# A nanobody against a RelE/ParE family toxin

The starting design is a 113-residue nanobody (VHH) that rests its three CDRs and some framework against helices and a neighbouring loop of the target, a type II toxin-antitoxin system RelE/ParE family toxin. Every structure and binding effect described here is computed rather than measured.

Target sequence: MKVSIHAGQRFLERVIATRNYTCFDVNTAIAYLEKVLEDVVPTSRTAQFALPGFENYKVVYRDNNVITIIPKGDKHV

Starting binder sequence: DVQLVESGGGLVQPGGSLRLSCAASESTLSLYTMAWYRQGPGEQRELVAVINTNGIPYYADSVKGRFTISRDNAKNMVYLLMSNLRPEDTAVYYCNRHQGGPWGQGTQVTVSS

Co-folded model of the target and the binder:
């Protein structure tokens, strides 16, 4: 699956918890997430599922794309 | 209550190597994403490396290729192997659960120019 730029930014901001990042850091985050998710097979065209190895976060997925990363229990509609 | 104890710091010349260790006495570290942080004089604490529960590491750009984070779940340990050290790596190094609880005392790393 492909990881969006937005998901890479949210990973840095929410999971790594840094605001001091460059476009190079975002590309590194994208590559890292693609590796973390390489064996994940979503069961539908749209899904939310746990980010492997990061117990407090989940992935928002649509049509072979990781759209964003959100905290578990986020109720923002 | 989890206490994390960092060790392995010291004084080293530029280009040298150190291995930092992180131990917990009463908690199973394998259940957690673990991280190393550092804080230089007059600076804010910054992330150095993360290792998730599946053992996949993430590195800050400033240390990528020089530092290696690892975990030994059987020994309940997390490590940071630092190679090719530079004066700008001088800091107090802390381990913690990623976005986790209270900080330990840390271990001082000093790289003399």

Numbering runs sequentially along each chain, without an antibody scheme. Binder T33, N52 and T53 meet the target loop from P52 to E55. Binder I56 lies on target Y32 and V36, and binder Y58 on target F11, I16 and Y32. From CDR3, H98 and Q99 hydrogen bond to the backbone around target V15. Each step makes substitutions in the reference, the best design so far.

## CDR2 between the target's helix and loop

Step 1. Swapping in L31G and I56L is predicted to give a stronger binder. Leucine 56 keeps the hydrogen bond from its backbone to target Y32 and the packing against Y32 and V36, and also reaches K35. Binder position 31 only grazes target E55, before and after. Leucine branches farther from the backbone than isoleucine and may fit the helix better, but neither substitution is tested alone. Both enter the reference.

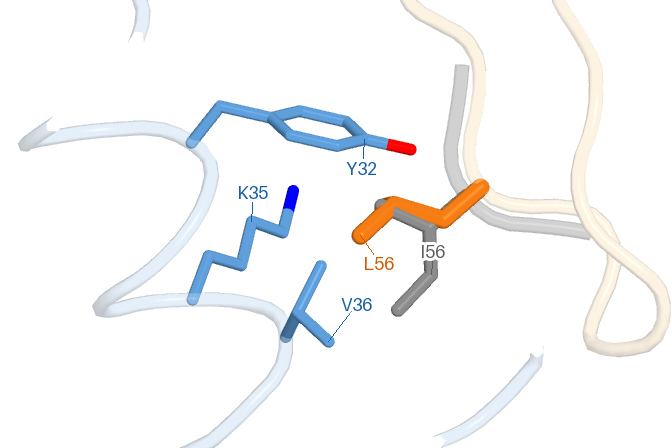
I56L beside target Y32, K35 and V36, with the old side chain gray, the new one orange and target residues blue. Here and below, any dashes link polar atoms that lie close in one sampled model; the text counts only contacts that most of the models share.

Step 2. In the N52H variant, the binder's modelled hold on the target is stronger. Asparagine lies against target G53 and F54; histidine keeps both, reaches V36 and hydrogen bonds to the backbone of target P52. Binder V50 and H98 also gain contact with target F54, while binder T33 and T53 lose hydrogen bonds to target E55 and G53, respectively. The ring plausibly bridges helix and loop by offering both a packing surface and a polar nitrogen. H52 is carried forward.

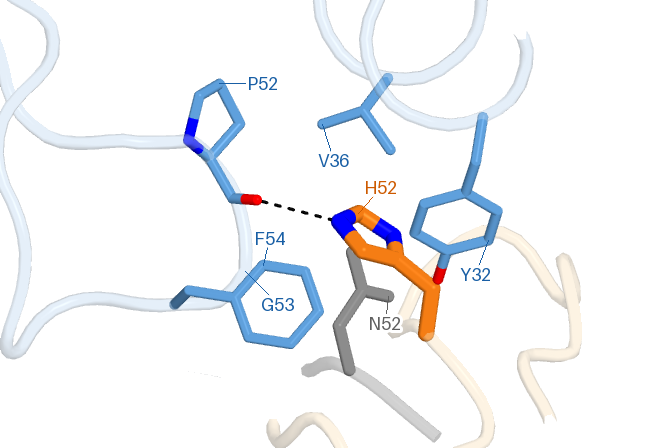
N52H among target Y32, V36, P52, G53 and F54.

## CDR3 and CDR2 around target F54 and Y32

Step 3. H98F leaves predicted binding about unchanged. Phenylalanine covers target V15 and F54 as histidine does, but the hydrogen bond to the V15 backbone goes, as does the one from binder Q99 to the backbone of target R14. Aromatic packing may matter more here than those bonds. The reference keeps H98.

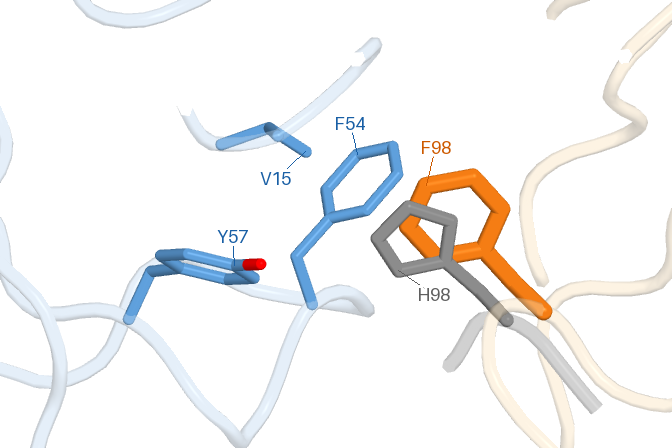
H98F near target V15, F54 and Y57.

Step 4. For H52N with L56I, the computed binding outlook is strongly negative. Restoring these starting residues removes position 52's contact with target V36 and its bond to the P52 backbone, while position 56 trades target K35 for V36. Binder V50 and H98 leave target F54, and renewed hydrogen bonds between binder T53 and target G53 apparently fail to compensate. This agrees with the earlier steps, and the reference stands.

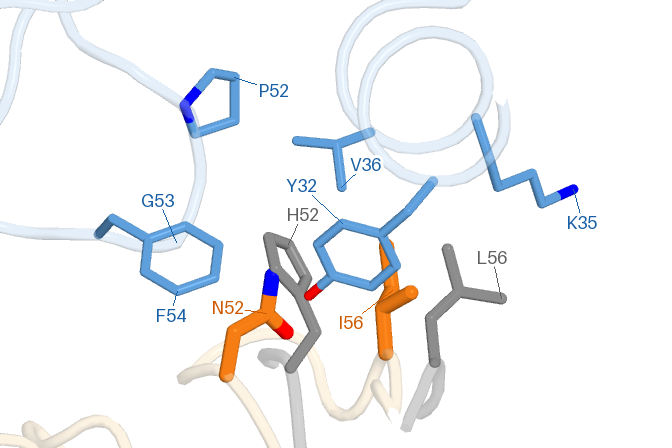
H52N and L56I with target Y32, K35, V36, P52, G53 and F54.

Step 5. L56Y and H98I render the binder less sticky toward the target in the prediction. Tyrosine still lies on target Y32 and K35, but its backbone no longer bonds to Y32. Isoleucine keeps target F54 and loses V15, and binder Q99 exchanges its hydrogen bonds to target R14, V15 and Y57 for packing against E55 and N56. Either substitution could be responsible, and neither is kept.

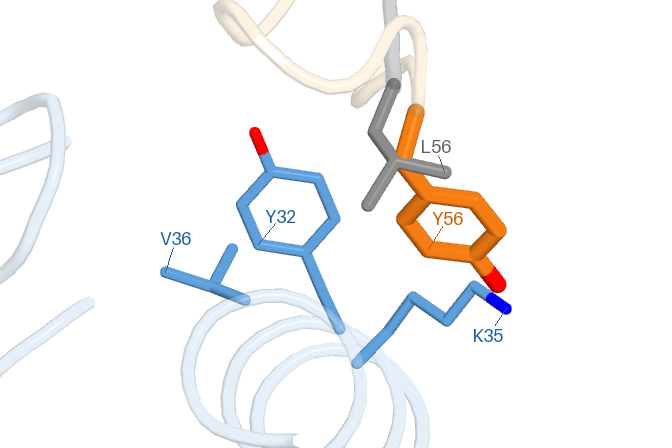
L56Y against target Y32, K35 and V36.

## CDR2 along the target surface from Y32 to F54

Step 6. Given L56W and P57W, the expected binding is greatly diminished. In the reference, L56 sits on target Y32 and K35, while P57 only brushes Y32. The variant cannot be placed reliably, so its contacts are unknown. Adjacent tryptophans may be too bulky, or losing proline may change the loop's shape. The pair is dropped.

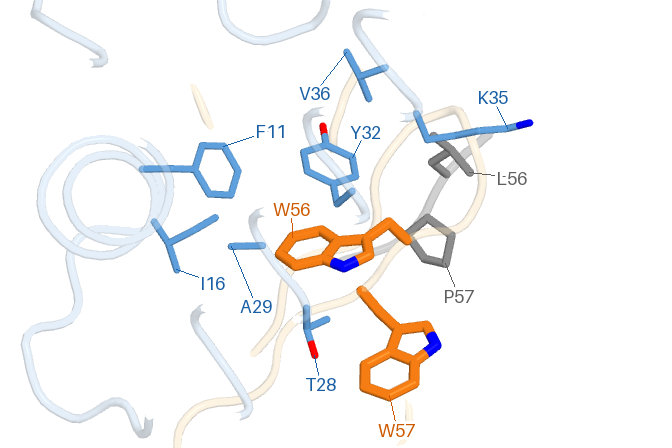
L56W and P57W with target F11, I16, T28, A29, Y32, K35 and V36.

Step 7. Swapping in N54K is predicted to make a far stronger binder. Asparagine has no lasting contact with the target. Lysine forms salt bridges with target E38 and D39 and a hydrogen bond to the backbone of K35. Its length and positive charge appear well suited to this helix end, where acidic side chains and backbone carbonyls lie close together. K54 joins the reference.

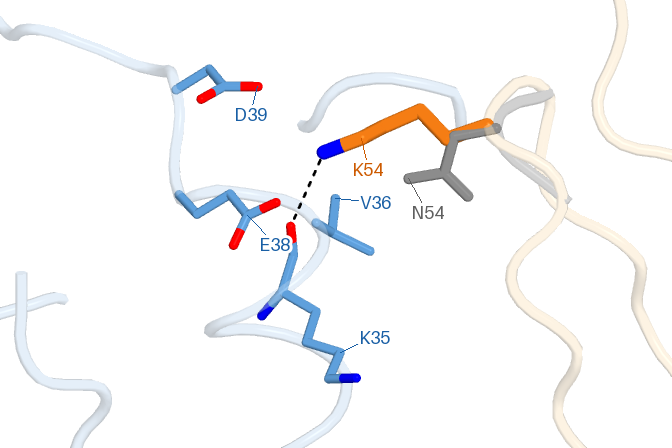
N54K beside target K35, V36, E38 and D39.

Step 8. In the H52M variant, the computed hold on the target is far weaker. Histidine touches target V36, G53 and F54 and bonds to the P52 backbone, whereas methionine yields no dependable arrangement of the complex. A flexible, largely nonpolar chain probably cannot replace a rigid ring that also donates a hydrogen bond. H52 stays.

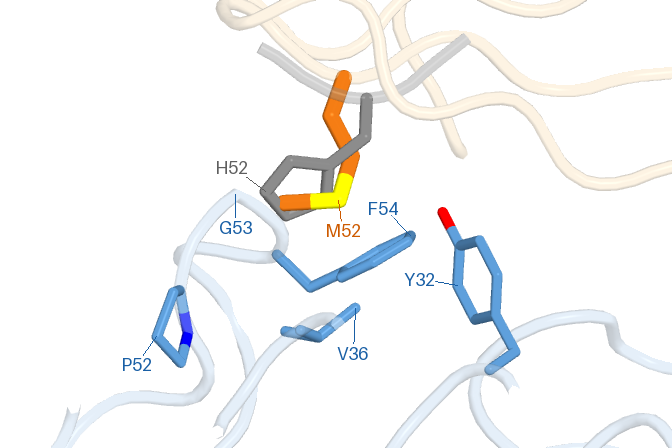
H52M with target Y32, V36, P52, G53 and F54.

## The binder residues facing target G53 and F54

Step 9. V50L with H98F strengthens predicted binding. Leucine, like valine, contacts target F54, and phenylalanine retains the packing on V15 and F54. The hydrogen bonds lost in step 3 go again, and binder T33 loses its contact with target F54. Since H98F alone is about neutral in an earlier reference, the larger leucine may supply the gain by filling space beside F54, though the two could also act together. Both are carried forward.

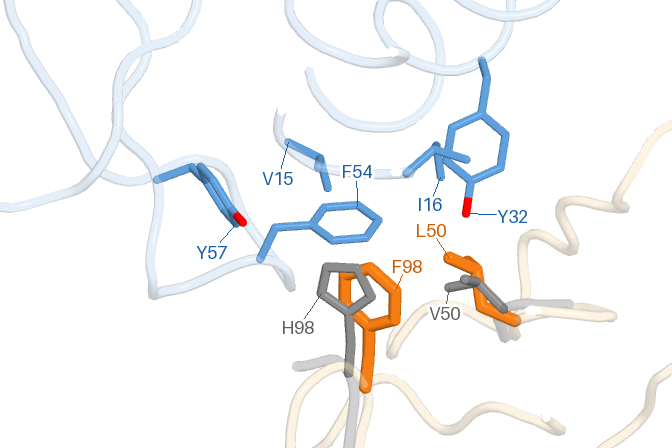
V50L and H98F around target V15, I16, Y32, F54 and Y57.

Step 10. For T33I with L50I, the predicted binding outlook is strongly negative. Isoleucine 33 lies against target G53 and F54 but lacks the hydroxyl with which threonine can bond to the G53 backbone. Isoleucine 50 still touches target F54, and binder H52 loses contact with G53. The missing hydrogen bond is a plausible cost, although the changed branching at position 50 may contribute. The reference is unchanged.

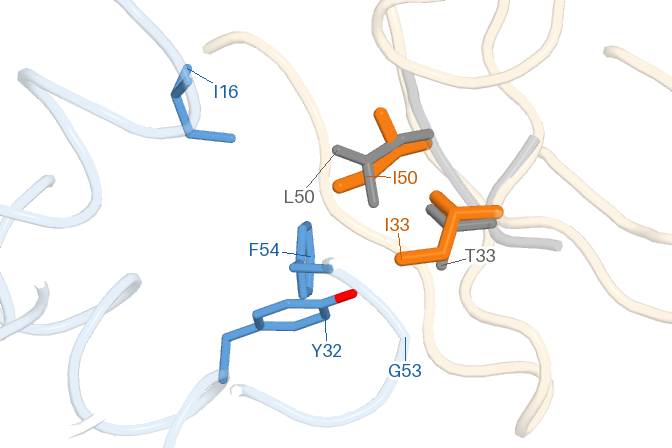
T33I and L50I near target I16, Y32, G53 and F54.

Step 11. T33E and H52L render the modelled binder much less sticky. They replace the side chains that bond to the backbones of target G53 and P52, and the variant finds no trustworthy placement. Glutamate is a poor partner for backbone carbonyls and leucine's side chain cannot hydrogen bond, so either may unsettle the grip on this loop. Both are discarded.

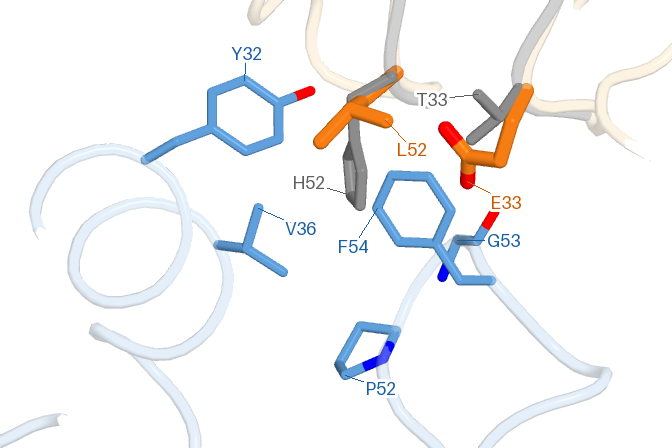
T33E and H52L laid onto the earlier design's pose, with target Y32, V36, P52, G53 and F54.

## The CDRs across the target's helices and adjoining loop

Step 12. Given P57D, the expected binding is diminished. Proline and aspartate both only skim target Y32, so the contacts do not explain the result. Proline may help by restraining the backbone between binder L56 and Y58. It remains in the reference.

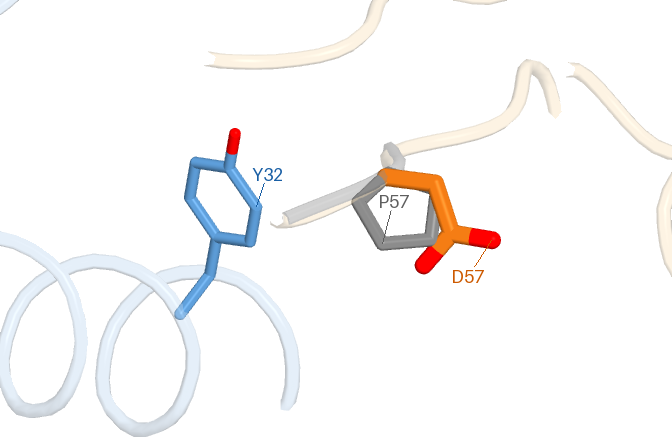
P57D beside target Y32.

Step 13. Swapping in T33V and Q99G is predicted to leave a far weaker binder. In the reference, T33 bonds to the backbone of target G53, and Q99 bonds to the V15 backbone and to target Y57. The variant's position on the target is uncertain. Valine has threonine's shape without its hydroxyl, and glycine has no side chain, so polar anchors are probably lost in both CDR1 and CDR3. Their shares cannot be separated, and neither substitution is kept.

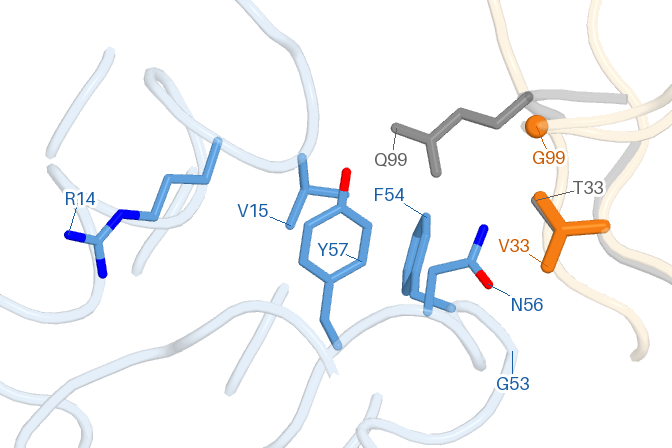
T33V and Q99G laid onto the earlier design's pose, with target R14, V15, G53, F54, N56 and Y57.

Step 14. For L50H with Y58I, the computed binding outlook is strongly negative. Histidine still meets target F54, and isoleucine still meets F11, I16 and Y32. Elsewhere, binder L47 loses target I16 and the L56 backbone loses its bond to target Y32, although binder D61 also moves clear of the like-charged target D25. A polar ring at 50 or a smaller side chain at 58 may seat the binder less well despite touching the same partners. The reference stands.

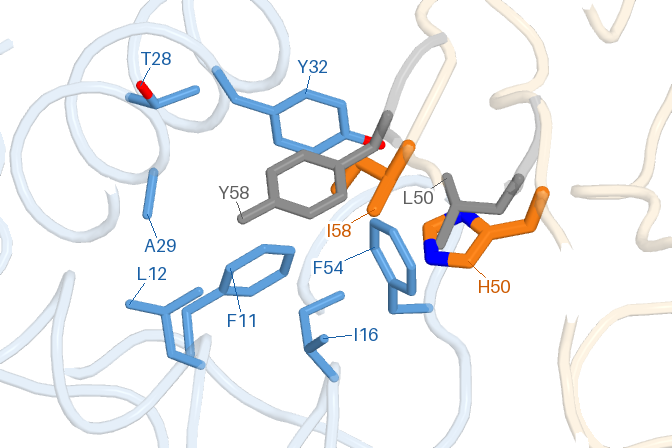
L50H and Y58I with target F11, L12, I16, T28, A29, Y32 and F54.

Step 15. P57T and Y58S render the binder much less sticky in the prediction. Tyrosine 58 spans target F11, I16 and Y32 in the reference, with P57 at the edge of Y32; the variant gives no convincing complex. Serine is probably too small and polar to cover that patch, and removing proline may add to the cost, as step 12 suggests. The pair is dropped.

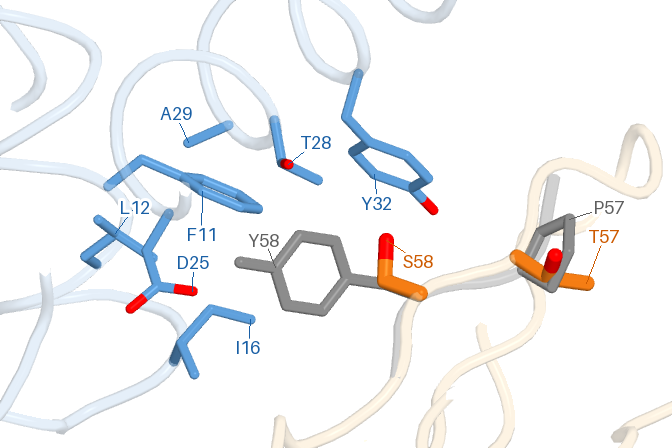
P57T and Y58S laid onto the earlier design's pose, with target F11, L12, I16, D25, T28, A29 and Y32.

Step 16. Given L56F, the expected binding is diminished. Phenylalanine preserves leucine's backbone bond to target Y32 and its packing on Y32, K35 and V36. However, binder K54 loses its bond to the K35 backbone and its salt bridge with target E38. The larger ring seems to disturb the nearby lysine while gaining no new partner. L56 stays.

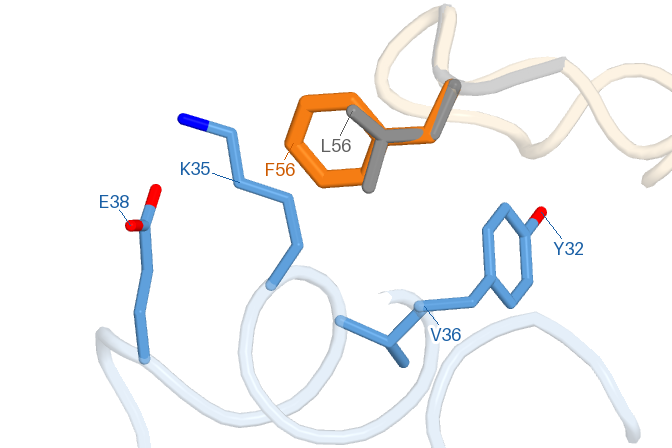
L56F against target Y32, K35, V36 and E38.

## The whole interface

The best design is the reference from step 9, carrying L31G, V50L, N52H, N54K, I56L and H98F. It is predicted to bind far better than the start, and its interface is modelled with confidence.

Final binder sequence: DVQLVESGGGLVQPGGSLRLSCAASESTLSGYTMAWYRQGPGEQRELVALIHTKGLPYYADSVKGRFTISRDNAKNMVYLLMSNLRPEDTAVYYCNRFQGGPWGQGTQVTVSS

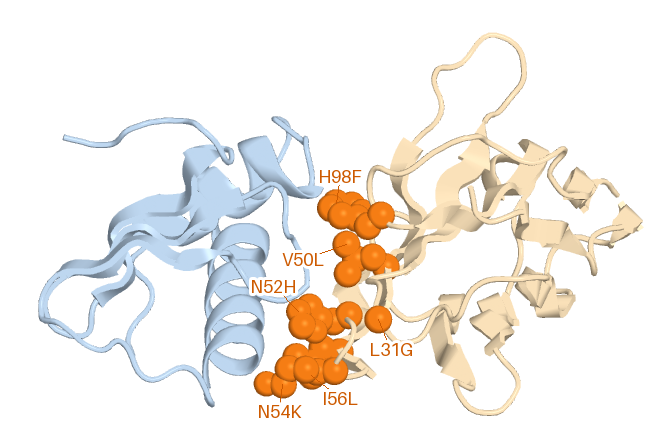
The final complex, with the target pale blue, the binder pale orange and the side chains that differ from the start as orange spheres.

The predictions favor a binder that combines hydrophobic packing with well-placed polar side chains. The clearest single gains come from lysine at 54, facing target E38 and D39, and histidine at 52, bridging target V36 and the loop at P52. At binder 56 they favor a medium-sized aliphatic residue, leucine, on target Y32, K35 and V36, followed by proline at 57.

With less certainty, because the evidence comes from paired substitutions, they favor leucine at 50 on target F54, tyrosine at 58 over target F11, I16 and Y32, and hydrogen bonding from binder T33 and Q99. Binder position 98 accepts either histidine or phenylalanine against target V15 and F54.

The predictions disfavor aromatic bulk at binder 56, replacing H52 or P57, and the combinations that shrink Y58 or strip the polar groups from T33 and Q99.